Point mutations in a nanobody modelled against an Aurantiacibacter NTF2 family protein

The target was a nuclear transport factor 2 (NTF2) family protein from Aurantiacibacter, or possibly one domain of it. The site combined a helical stretch with nearby strands and loops, and presented both aromatic and polar side chains.

Target sequence: MRKFMMSLGALAVFAVHTAAPAQGDQQRSPEQVIASATAAYQARDRARFVAHFADDAIVDANGFSFQGRAQIAEAYAQNFRPDAPTVRVVDREAYGNRVIDTVEYTERGQVYCCTVTAYFVEDGQITYARVTM

Starting nanobody (VHH) sequence: QVQLVETGGGLVQPGGSLRLSCAASGFTFSDTGMGWARQVPGKGLEWVSYISSSGNTNYQDSVKGRFTISRDNAKSTVYLQMNSLKPEDTAVYYCATVLINIYVSGGKDSWGQGTQVTVSS

Binding was never measured, and every structure and outcome here was predicted by computation. Residues were numbered sequentially along each chain, not by an antibody scheme. Each variant carried a mutation in the binder and was compared with the parent sequence, meaning the best design up to that point.

(1) S53I replaced a CDR2 serine that hydrogen-bonded to Glu74 in the target's helix. The mutation was predicted to be harmless, and the parent sequence was kept. Isoleucine packed against Glu74 instead, and binder Asn56 gained a hydrogen bond to that glutamate. Bonding to target Gln78 moved from binder Thr32 to the backbone of Gly33 and Val98. These gains and losses probably balanced.

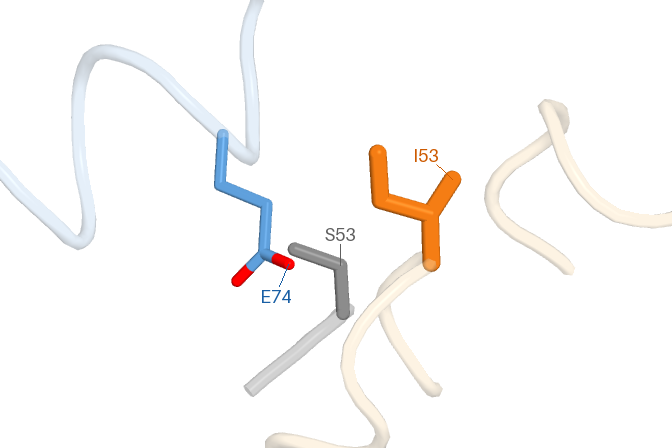
S53I beside target Glu74, with the old side chain in gray, the new one in orange and the target in blue. Each close-up shows one of several predicted models, with close polar atoms joined by dashes; some don't hold up in repeat predictions, and the text doesn't count them.

(2) S105E put an acid in place of a CDR3 serine that only grazed target Glu107. It was expected neither to help nor to hurt, and was not retained. The glutamate found no stable partner, so little appeared to be lost or gained in this parent sequence.

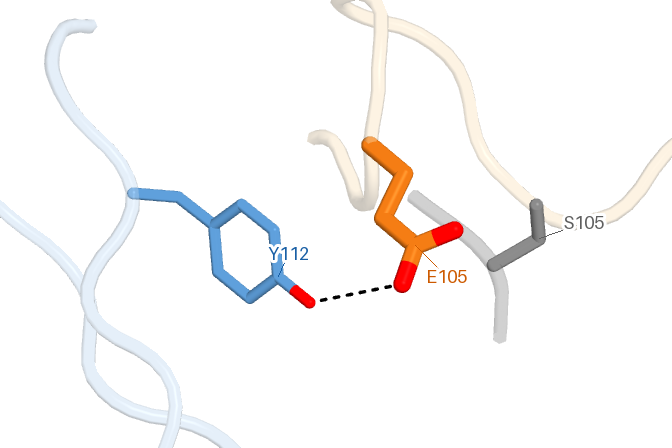
S105E near target Tyr112, with the old binder laid onto the new pose.

(3) S53E changed the CDR2 serine bonded to target Glu74 into glutamate. This was predicted to be harmless, leaving the parent sequence as it was. The new side chain merely brushed target Ala77. Binder Thr32 lost its bond to target Gln78, while Asn56 bonded to target Glu74 and the Asp31 backbone to target Arg81. As with isoleucine, neighbours seemed able to compensate for the serine.

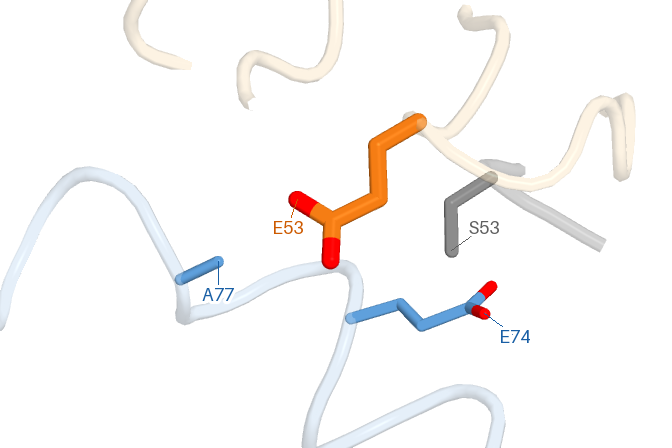
S53E with target Glu74 and Ala77.

(4) G107W introduced tryptophan at a CDR3 glycine in marginal contact with target Arg108. The mutation was expected to hurt and was discarded. The variant could not be placed reliably on the target, so no contacts could explain the result. The loop may have needed glycine's flexibility or lacked room for the rings.

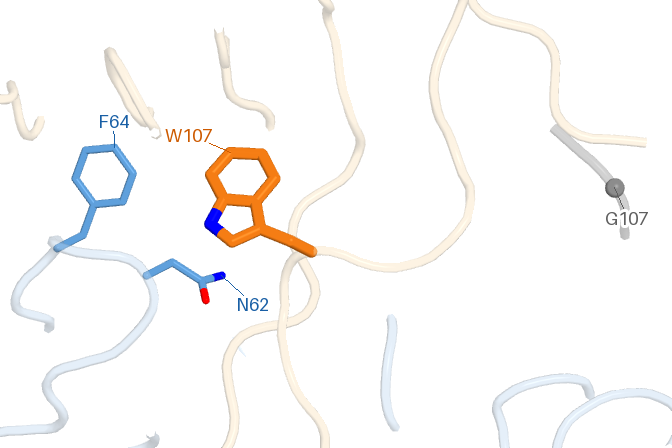
G107W near target Asn62 and Phe64, with the variant laid onto the earlier design's pose.

(5) Y103T shortened a CDR3 tyrosine that rested against target Met133. The prediction was that this was harmless, and the parent sequence stood. Threonine hardly reached the methionine, which suggested that this packing contributed little.

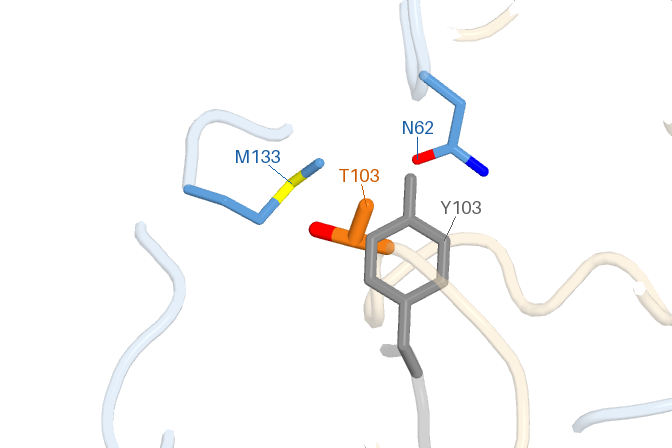
Y103T with target Asn62 and Met133, the old binder laid onto the new pose.

(6) N101G removed the side chain of a CDR3 asparagine that lay in faint contact with target Asn79, Thr115 and Val131. It was predicted to be helpful, and the variant became the parent sequence. Gly101 formed a backbone hydrogen bond to Thr115, in a target strand. Losing a poorly engaged side chain probably let the main chain approach the strand more closely.

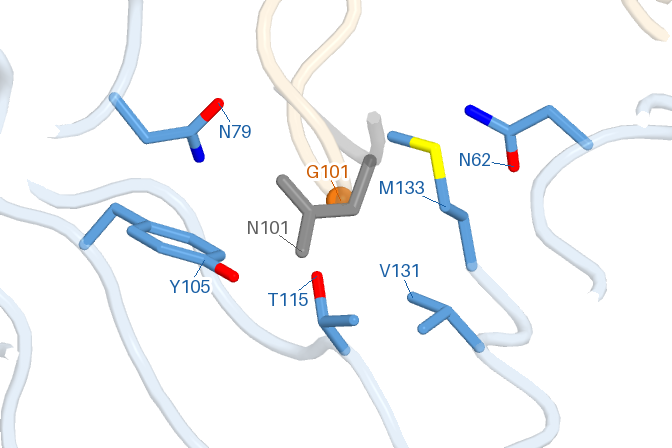
N101G among target Asn62, Asn79, Tyr105, Thr115, Val131 and Met133.

(7) L99M exchanged a CDR3 leucine that lay against target Gln78, Asn79 and Pro85. The exchange was predicted to be harmless but was not carried forward. Methionine kept Gln78 and Pro85, traded Asn79 for Ala84 and made a backbone hydrogen bond to target Asn62. The two hydrophobic side chains apparently covered this surface about equally well.

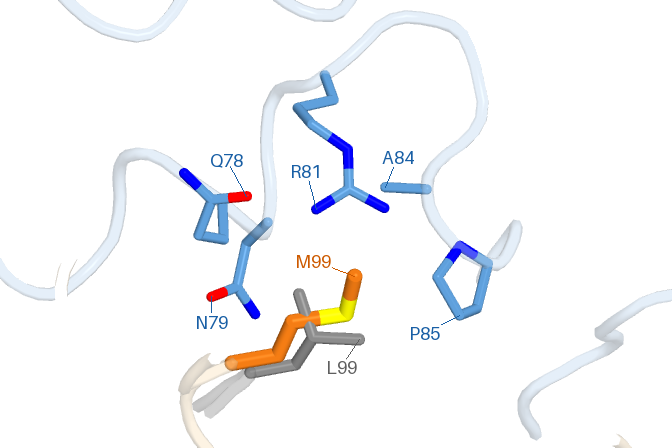
L99M with target Gln78, Asn79, Arg81, Ala84 and Pro85.

(8) Y50N replaced a CDR2 tyrosine packed against the target's strand residues Phe64 and Phe66. This variant was expected to hurt, and tyrosine was retained. Asparagine still touched Phe64 and hydrogen-bonded to the backbone of target Asn62, but did not reach Phe66. A small amide was probably a poor substitute for a ring on this aromatic patch, even with the added bond.

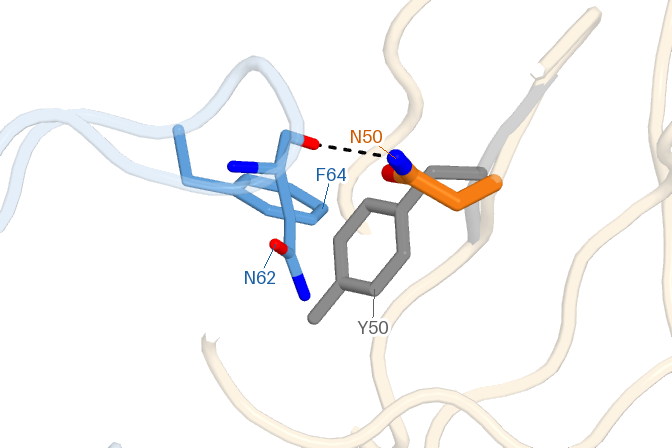
Y50N with target Asn62 and Phe64, the old binder laid onto the new pose.

(9) N58Y placed tyrosine at a CDR2 asparagine that touched target Phe64 and hydrogen-bonded to the backbone of target Ser65. The mutation was expected to help and joined N101G in the parent sequence. Tyrosine gave up the bond but lay across Phe64, Phe66 and the target's helical Gln71, while the backbone of binder Ser54 gained a bond to target Glu74. Broader coverage of the phenylalanines and the adjoining helix was the likely benefit.

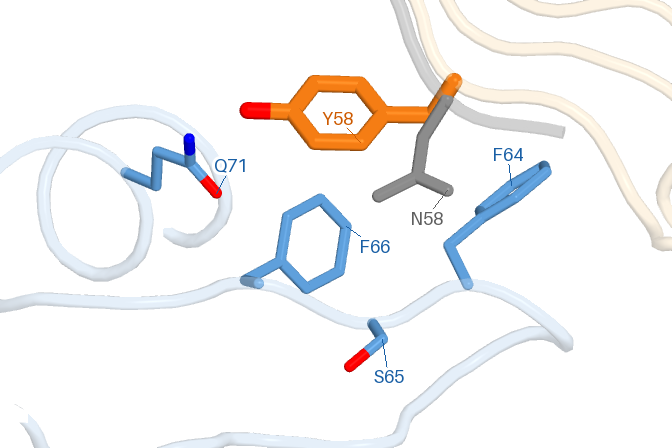
N58Y with target Phe64, Ser65, Phe66 and Gln71.

(10) S105E was tested in the updated parent sequence, where the serine now hydrogen-bonded to target Glu107. Here it was predicted to be very harmful and was dropped. Glutamate formed a salt bridge with target Arg108, and binder Ile100 gained packing against target Val131. However, the backbones of binder Leu99 and Gly101 lost their bonds to target Asn62, and that of Ser54 lost its bond to target Glu74. The contrast with variant 2 suggested that the acid became costly once there was a serine bond to lose and a better-seated loop to disturb.

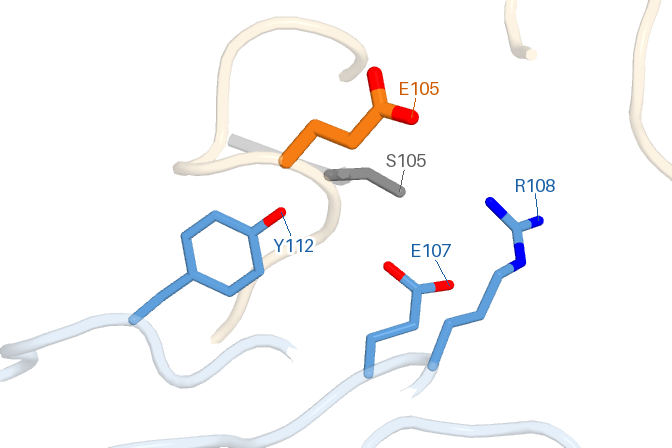
S105E with target Glu107, Arg108 and Tyr112.

(11) Y58T substituted threonine for the CDR2 tyrosine spanning target Phe64, Phe66 and Gln71. It was expected to hurt badly, so the parent sequence was unchanged. Threonine reached only Phe64, and binder Ser54 and Asn56 lost hydrogen bonds to target Glu74. New contacts from binder Ser53 to Glu74 and from Thr97 to target Gln78 apparently could not make up for the missing ring.

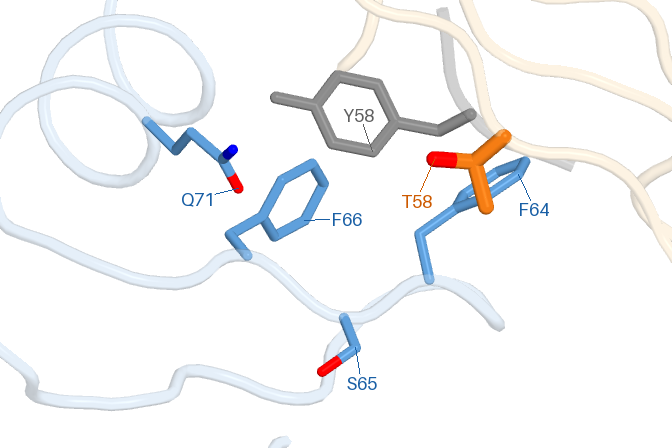
Y58T with target Phe64, Ser65, Phe66 and Gln71.

(12) G106T added a side chain to a CDR3 glycine whose backbone bonded to target Glu107. The variant was predicted to be harmless and was not adopted. Threonine packed against Glu107 instead, binder Ser105 lost its bond to that residue, and the backbone of binder Gly33 gained one to target Gln78. The net effect seemed to be an even trade.

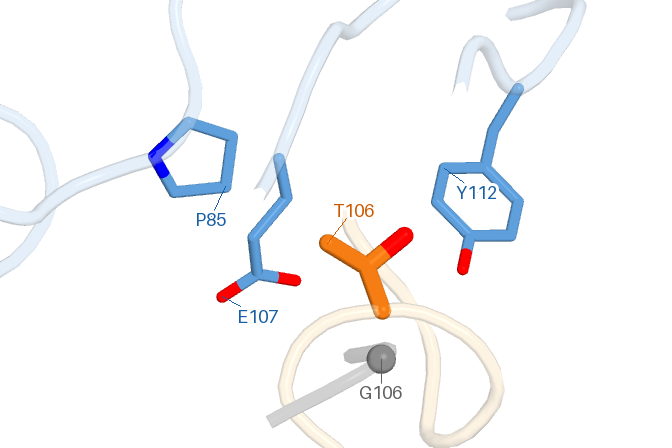
G106T with target Pro85, Glu107 and Tyr112, the old binder laid onto the new pose.

(13) D109L made a hydrophobic residue of a CDR3 aspartate that only skimmed target Arg108. It was predicted to be harmful, and aspartate stayed. Leucine had no lasting target contact, while binder Tyr58 lost its packing on target Gln71 and Ser105 its bond to target Glu107. Local contacts explained little, although the aspartate may have supported the loop's shape or offered a favorable charge near the arginine.

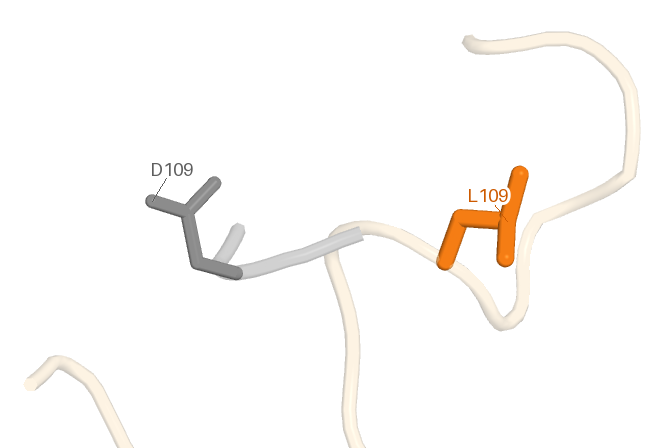
D109L, with the old binder laid onto the new pose and no target residue close enough to draw.

(14) Y58V put valine in place of the tyrosine lying on target Phe64, Phe66 and Gln71. The predicted effect was very harmful, and tyrosine was kept. Valine touched both phenylalanines but not Gln71, and binder Ser105 lost its bond to target Glu107. Taken with asparagine and threonine, this suggested that the position rewarded a ring's breadth and reach more than hydrophobicity alone.

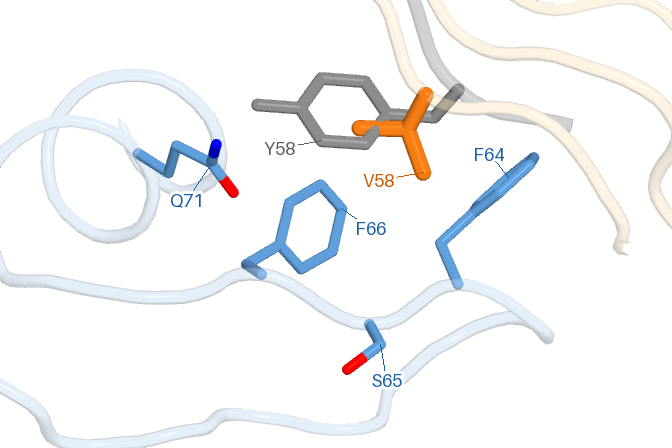
Y58V with target Phe64, Ser65, Phe66 and Gln71.

(15) I100W enlarged a CDR3 isoleucine that nestled among target Ala61, Phe66, Ala75 and Tyr76, with its backbone bonded to target Asn79. The mutation was expected to hurt severely and was rejected. Tryptophan added contacts with target Asn62 and Phe64 but lost Tyr76. Binder Gly101 lost its backbone bonds to target Asn62 and Thr115, as did Ser54 to target Glu74. Binder Tyr103 and Gly33 gained contacts, but the bulky rings had probably pushed the loop out of its close fit.

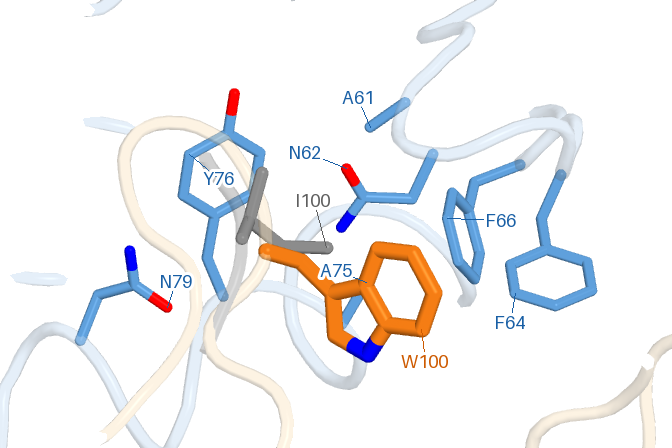
I100W among target Ala61, Asn62, Phe64, Phe66, Ala75, Tyr76 and Asn79.

(16) V98M lengthened a CDR3 valine that scarcely reached target Asn62 and Gln78. It was predicted to be very helpful, and the variant became the parent sequence. Methionine packed against Asn62 and target Phe64, although binder Asn56 lost its bond to target Glu74. The long, flexible side chain probably filled space beside the aromatic patch that valine had left empty.

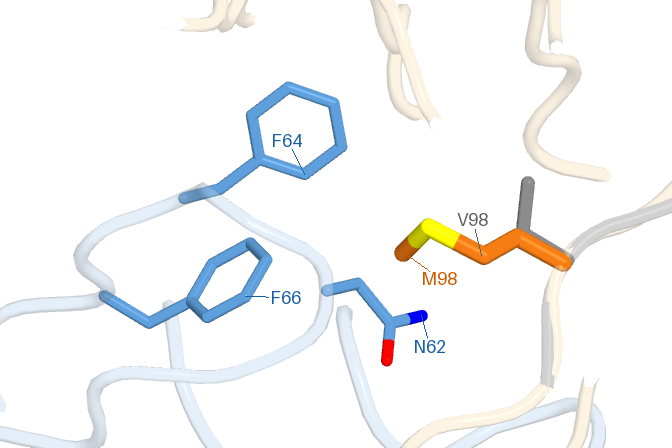
V98M with target Asn62, Phe64 and Phe66.

The best design overall carried N58Y + V98M + N101G. It was predicted to be a large improvement on the starting nanobody, and its interface was modelled with confidence.

Final sequence: QVQLVETGGGLVQPGGSLRLSCAASGFTFSDTGMGWARQVPGKGLEWVSYISSSGNTYYQDSVKGRFTISRDNAKSTVYLQMNSLKPEDTAVYYCATMLIGIYVSGGKDSWGQGTQVTVSS

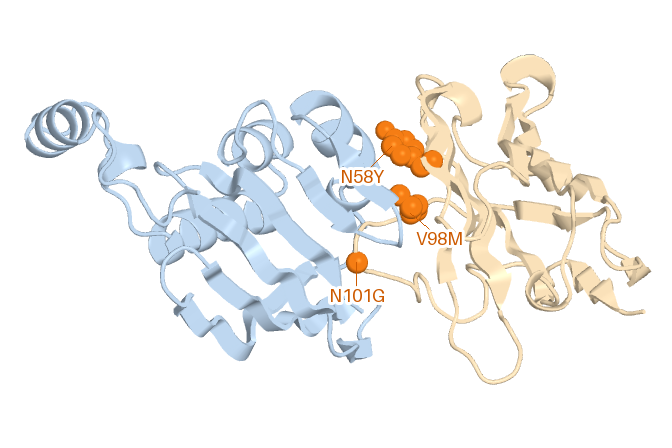
The final complex, with the target in pale blue, the binder in pale orange and side chains that differ from the start as orange spheres.

The predictions favored broad coverage of the target's Phe64 and Phe66 patch. The binder supplied this with aromatic rings at positions 50 and 58 and a long hydrophobic side chain at 98, alongside framework Trp47, which was never varied. In CDR3, they favored leucine or methionine at 99, isoleucine over tryptophan at 100, and glycine at 101, a stretch whose backbone bonded to target Asn62, Asn79 and Thr115. Small hydroxyl side chains made the flanking polar contacts, with binder Ser52 and Ser54 meeting target Glu74 and binder Ser105 meeting target Glu107. Binder positions 53, 103 and 106 tolerated the substitutions tried.

The predictions disfavored smaller side chains at binder positions 50 and 58, tryptophan at 100 or 107, leucine in place of Asp109, and glutamate at 105 once the serine there was engaged. Added bulk was expected to help where it appeared to fill a gap, but a new hydrogen bond or salt bridge did not offset lost aromatic packing or lost backbone bonds.